# A minibinder against a Bacilli membrane lipoprotein

Target, a membrane lipoprotein lipid attachment site-containing protein from Bacilli: MKKFIFPLFFVLLLVGCSQSERTLDDELQLELQHLNEEEVKMLLHRNGNFTKEEIEQYYAVLVFDYRVRNGNKFRKLAVQRDFDMDLLMDQVNLDYGRKYMNENGGGEIFRNGSFKRDWDRFIFYAKDFSAEQLQDIFETYKLNISWTDSEGHFKEQTIFAGQNFQDRRGE

Starting binder, 72 residues: MRMRIYLNAFLKSKEGELIKLHVVITTEVEDLRESYDESLKQLLKMIEDMKKEYNVIEVEITARIVDDKLRR

Co-folded model of the target and the binder:
């Protein structure tokens, strides 16, 4: 009995290891969240026409964060956004009477020339936008990923970042 | 009329990671000198904070005046 189970278990382990070594171990976040404490303080400093309560209620942050944990197993791992934060800024920025209308900050991290992380936090006046309206804007957002695997084969993948969008303003 | 101020920085962590950072600030321009001075003060403070934690390779600050009527 146990002899026949043991060989099958090893075969399943080999298949799992092979797929694990060939696939990206990645994580994607695209979420609309409440501002954190530092973001609220920054807006209060820059925008003297709002109370703290108005900032917390009316503004939100779009959080984009994409990470690859196993990038060291691949060569020439590259990740490129197929979306534009400047275009987004123009699409959501409807209030011309405000001193600071929006801002964003983000970055990319590379270790040993290999992609590790791409992130962005985009703060905007979100009061007039429903989750459905924002989903329509983000629906075309994609990441284009390319790499060379350990066997020397070129690989590419598209991730539809906008399909992962979550509006967490109600939480 | 709006002014967009961009900061782009190249940093290196003590662990050898290359980090590309960006910050974009958009503000309404009524008094160009005042708007620029306020934004620049905040960006210079960010640069000083970066120097405390990272090896700063390069920092670029640029500003654009954006007239939405002319961009349509």

## The site

The binder's strand 2 lies along the edge of a target sheet, pairing through backbone hydrogen bonds with N102, N104, G106, E108 and F110. Its side chains reach the target's I109, R111, K116, W119 and D120. Binder strand 1 faces a target helix bearing D86, M89 and D90, while binder helix 1 approaches the target's R46.

All structures are predicted, and each binding outcome rests on their computed interface scores rather than on measurement. Each step makes several swaps together in the template, the best design so far, so no single swap's effect is isolated.

## Strand 2 and the sheet edge

Step 1 makes E17Q, L18F, K20R and R64Q, and is inferior by the score. On strand 2, F18 adds contact with the target's F110, and R20 forms a salt bridge to E108. Neutral Q17, however, gives up the bridges to R111 and K116, and the pose shifts, separating the binder's R2 and R4 from the target's D90. These losses plausibly outweigh the gains.

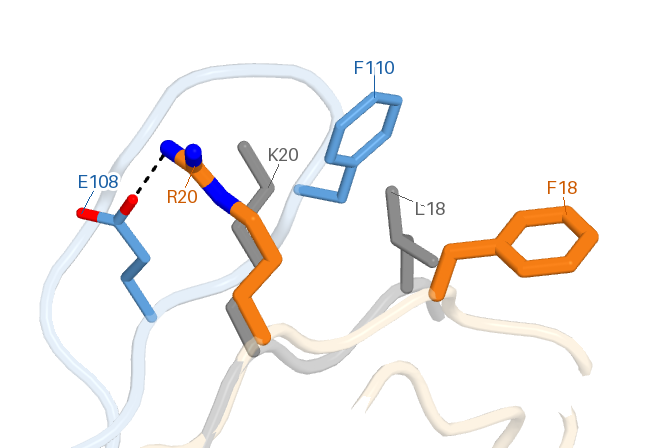
K20R and L18F near target E108 and F110, with the old binder laid onto the new pose; old side chains are gray, new ones orange and target residues blue. These views use one predicted model apiece and draw its polar contacts as dashes; a bond that most other predictions lack is treated as absent in the text.

Step 2, with V24W, E38F and Q42I, scores about level with the template. Midway along strand 2, V24 touches the target's M89 and pairs with N104, whereas bulky W24 pairs with G106 in a different pose. On helix 1, F38 finds the target's M42 and I42 loses the hydrogen bond to R46. The rearrangement brings no net gain.

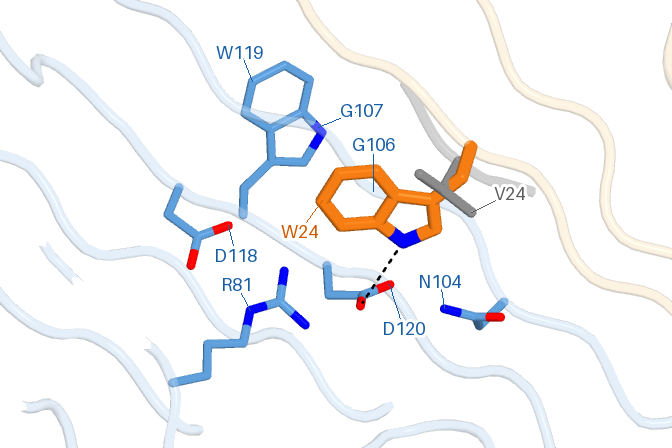
V24W with target N104, G106, W119 and D120, the old binder laid onto the new pose.

Step 3 combines E15Y, E17D, L21Y and E38L. By the score it is far inferior. The swaps include the residues facing the target's R111 and W119, but the variant cannot be placed reliably, so contacts cannot explain the drop.

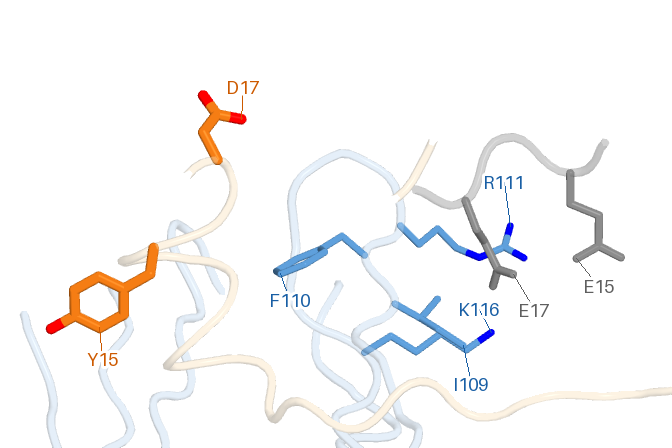
E17D and E15Y near target R111 and K116, the variant laid onto the earlier pose.

## The charged flanks and position 24

Step 4 introduces R2K, I19V and D68K, leaving the score essentially unchanged. K2 on strand 1 lacks arginine's bridge to the target's D90, and loop residue K68 loses contact with Y96. The smaller V19 still rests against I109. The two lost contacts appear dispensable here.

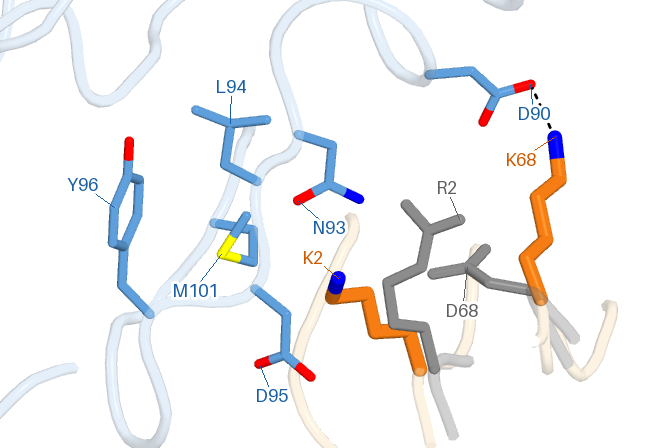
R2K and D68K near target D90, N93 and Y96.

In step 5, V24N, Q42Y and D68N give a comparable score. N24 keeps valine's backbone pairing and M89 contact, adding a hydrogen bond to the target's N104. Y42 bonds to E103 instead of R46, while N68 leaves Y96. Position 24 thus seems able to take a small polar residue.

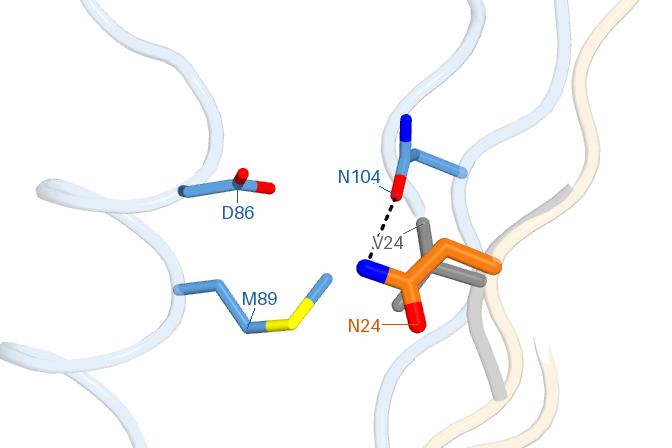
V24N beside target M89 and N104.

Step 6 tests E15R, E38S and R72S, and the score hardly moves. Loop residue R15 brings positive charge close to the target's R111 and K116, where glutamate only grazed R111. Any repulsion is apparently tolerable. Positions 38 and 72 make no lasting contact before or after.

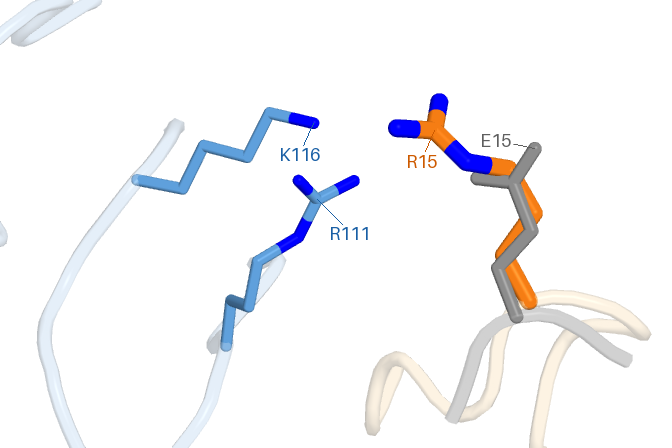
E15R near target R111 and K116.

The swaps of step 7, L18E, V24P, E38L and Q42I, are inferior by the score. Strand 2 slips along the target: residue 18 pairs with N112 instead of F110, and residue 24 with G106 instead of N104. Proline lacks a backbone NH and suits a paired strand poorly, which may explain the slip. I42 also forfeits the bond to R46.

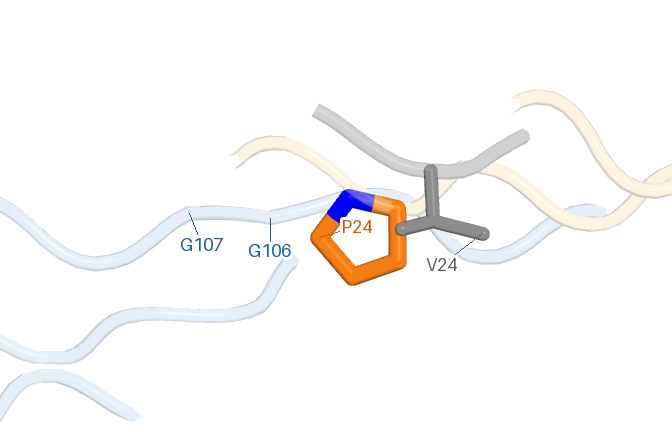
V24P beside target G106 and G107, the old binder laid onto the new pose.

## Side chains along strand 2

Step 8 makes E17D, L21F and T26S. It is superior by the score and becomes the template. The shorter D17 retains both bridges to the target's R111 and K116. F21 meets W119 as leucine did, now with an aromatic ring, and S26 keeps its pairing with N102 while gaining contact with M89. Elsewhere, the binder's R4 bridges to D86 and its S39 bonds to R46, suggesting a closer overall fit.

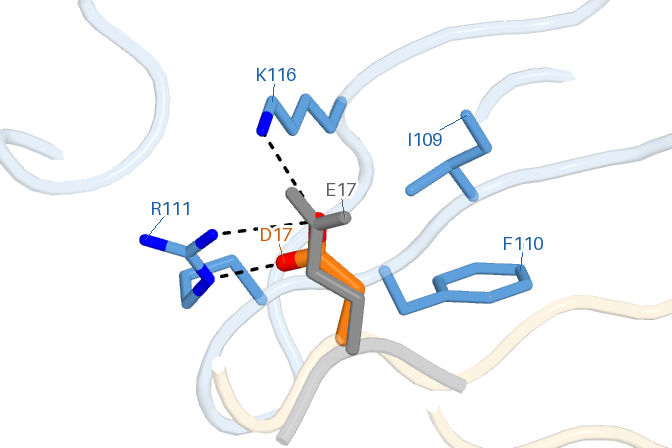
E17D with target I109, R111 and K116.

Step 9, carrying I19F, I25H, S26V and R71K, proves inferior by the score. F19 still touches the target's I109, H25 adds a hydrogen bond to R46, and V26 stays against M89. Yet the binder's F21 loses W119, S39 loses R46 and R2 loses D90. Larger side chains on strand 2 may disturb its seating.

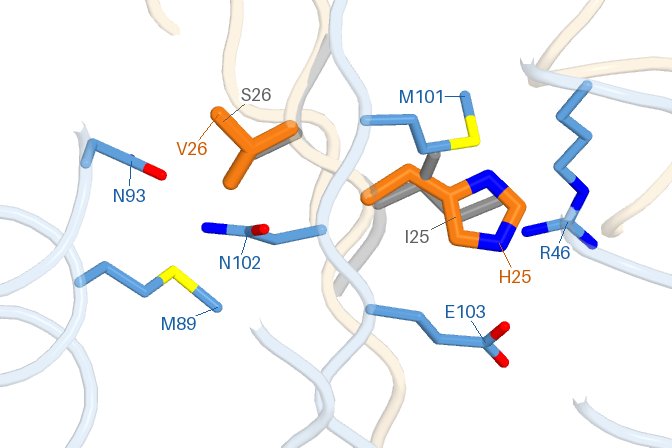
S26V and I25H near target R46, M89, N102 and E103.

Step 10 reverses the step 8 swaps with D17E, F21L and S26T, and adds V24N. The result is inferior by the score. The bridges at position 17 and the contact with the target's W119 survive, but neither N24 nor T26 touches M89, and the binder's R4 and Y6 both lose D86. Poorer contact with this target helix is a likely cause.

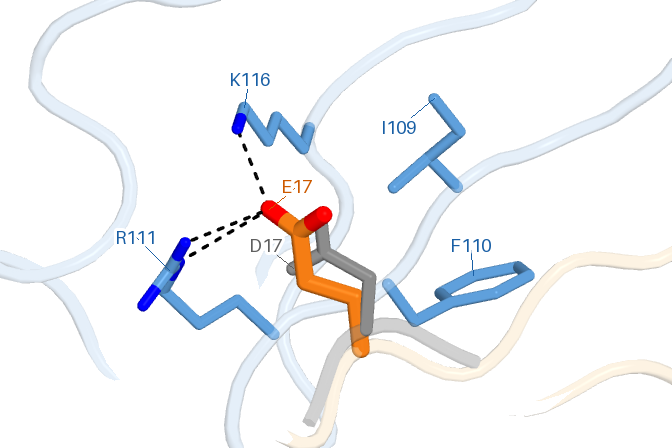
D17E with target I109, R111 and K116.

With Y6F, D17E, L18E and V24P, step 11 is far inferior by the score. E17 and E18 preserve their predecessors' contacts, but P24 breaks the backbone pairing with the target's N104. On strand 1, F6 lacks the hydroxyl that bonds to D86. The pose shifts and the binder's R4 loses M89 and D90, so both strands appear compromised.

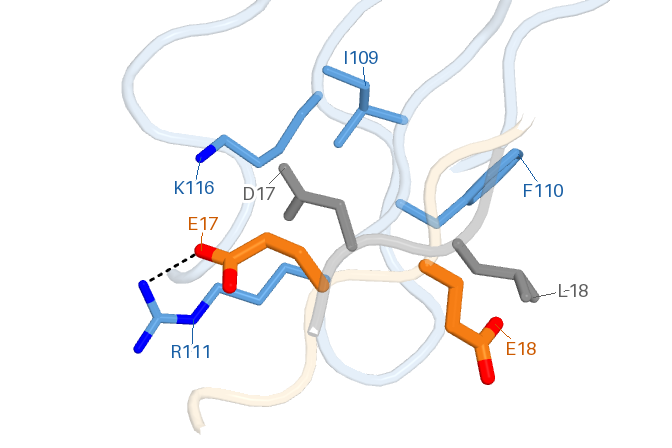
D17E and L18E near target F110, R111 and K116.

## Strand 1, helix 1 and the central pairing

Step 12 makes Y6H, E28Q, S39L and R71H, and roughly ties with the template. H6 only brushes the target's D86, and Q28, on strand 2, drops a bond to the G97 backbone. L39 exchanges serine's bond to R46 for contact with E103. A new backbone pairing between binder G16 and target N112 may offset the losses.

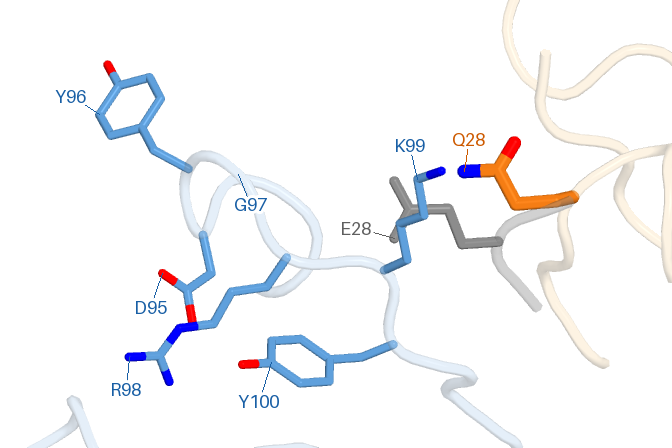
E28Q near target G97, R98 and K99.

For step 13, L18M, S26T and E38I, the outcome is far inferior by the score. In the template, L18 and S26 pair with the target's sheet and E38 bonds to its H45. The variant yields no trustworthy placement, leaving the cause unresolved.

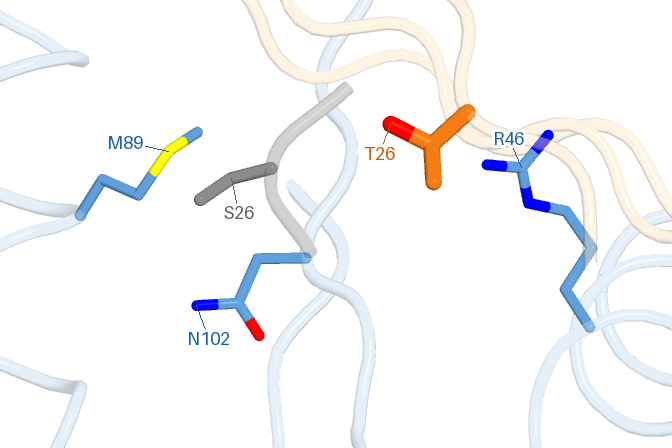
S26T near target R46, M89 and N102, the variant laid onto the earlier pose.

Step 14 applies Y6M, I25Y and E30Q and is inferior by the score. Y25 keeps isoleucine's contact with the target's E103 and also reaches R46, while loop residue 30 stays clear of the target. M6 loses D86, and the binder's R4 and S26 both leave M89. The added contact apparently cannot compensate for this.

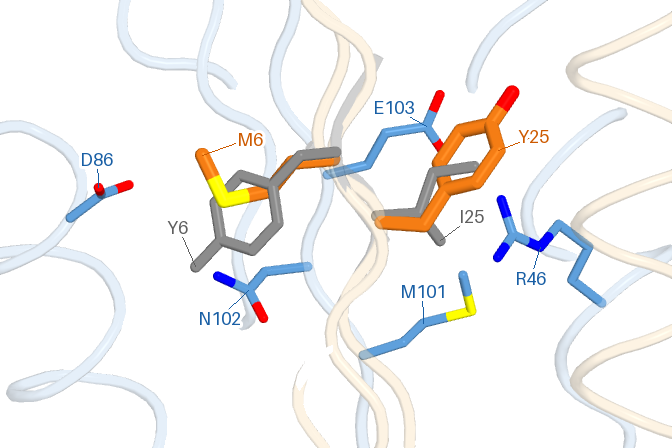
I25Y and Y6M near target R46, D86 and E103.

In step 15, F21Y, H22S and Q42Y give a design inferior by the score. Y21 lies against the target's G106 and W119, and Y42 against M42 and E103, though without glutamine's bond to R46. The clearest loss is at position 22: histidine covers G105 and G106 and hydrogen-bonds to N104 and D120, whereas serine keeps only the backbone pairing.

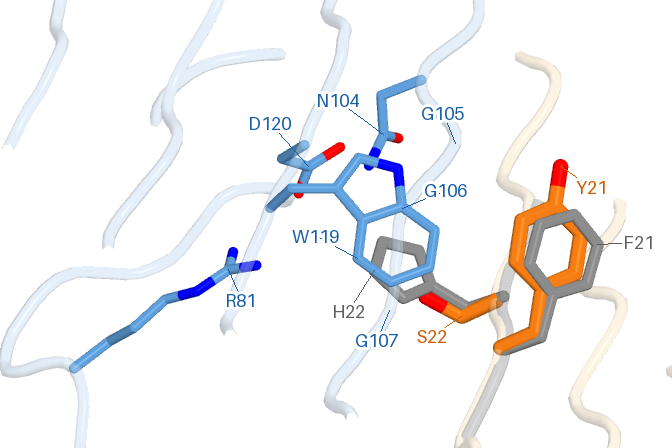
H22S and F21Y with target G105, G106, W119 and D120.

Step 16 brings in H22M, E28Q, E30R and E38Q, and is inferior by the score. M22 is long but lacks histidine's polar ring, and it too retains only the pairing with the target's G106. Q28 loses G97, and Q38 moves from H45 to R46. The repeated loss suggests that histidine's shape and hydrogen bonding both matter.

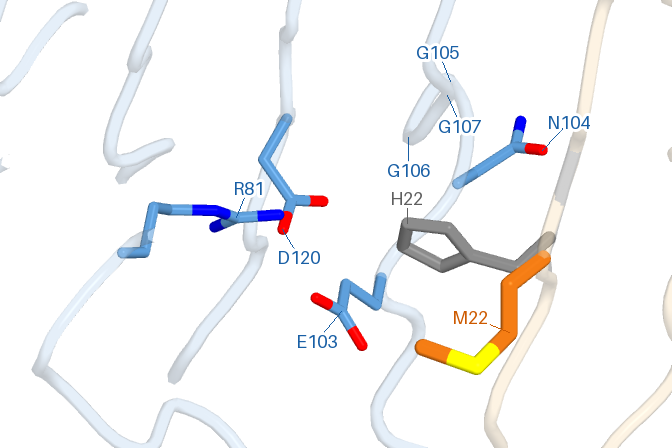
H22M with target N104, G105, G106 and D120.

Step 17, with V24T, R33E, D37N and D68N, is superior by the score and is carried forward. T24 shares valine's strand-favoring branched shape, keeping the target's M89 and the pairing with N104. The other swaps, on helix 1 and in a loop, make no stable target contact. The binder's T27 gains M101, and R2 trades D90 for the Y100 backbone. These modest changes do not clearly explain the improvement.

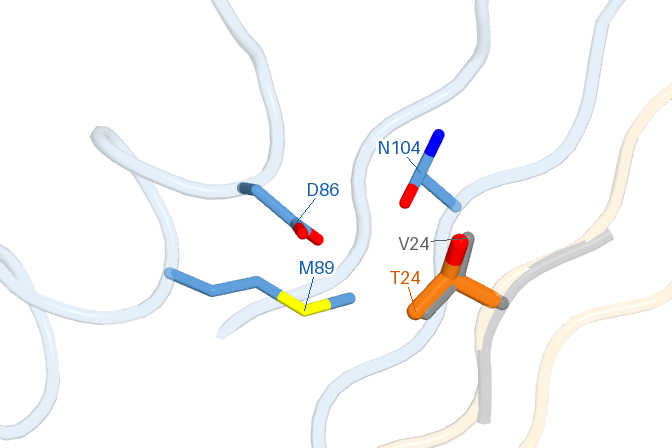
V24T with target D86, M89 and N104.

## The assembled interface

The best design carries E17D, L21F, T26S, V24T, R33E, D37N and D68N. It is far superior to the start by the score, and its interface is predicted with confidence.

Final binder: MRMRIYLNAFLKSKEGDLIKFHVTISTEVEDLEESYNESLKQLLKMIEDMKKEYNVIEVEITARIVDNKLRR

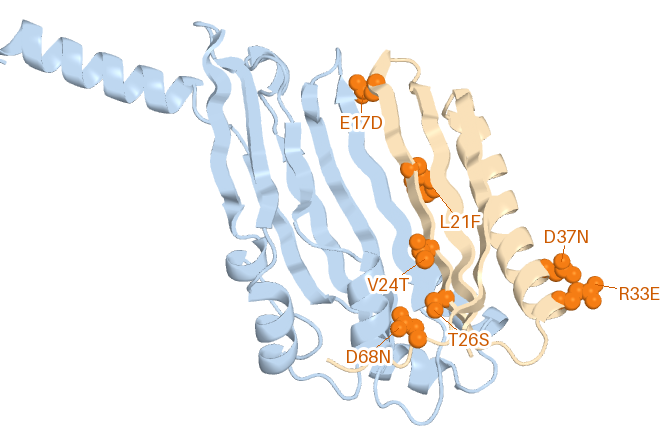
The final complex, with the target pale blue, the binder pale orange and side chains that differ from the start as orange spheres.

## What the target wants

The predictions favor a binder strand whose residues 18, 20, 22, 24 and 26 pair with the target's F110, E108, G106, N104 and N102. Along it, they favor an acid at 17 for R111 and K116, an aliphatic residue at 19 for I109, phenylalanine at 21 for W119, and histidine at 22 to cover the glycines and bond to D120. Compact side chains, threonine at 24 and serine at 26, fit against M89.

Beside this strand, the binder's R4 pairs its positive charge with the target's D86 and D90, supported by Y6 at D86. Polar binder residues at 38, 39 and 42 meet the target's H45, R46 and E103, although these contacts seem more replaceable, as does the bridge from R2.

The predictions disfavor designs with proline at 24, serine or methionine at 22, a neutralized position 17, or phenylalanine or methionine at 6, though each was tested alongside other swaps. New contacts tend not to help when they come at the expense of the strand pairing or the hold on the target's D86 and M89.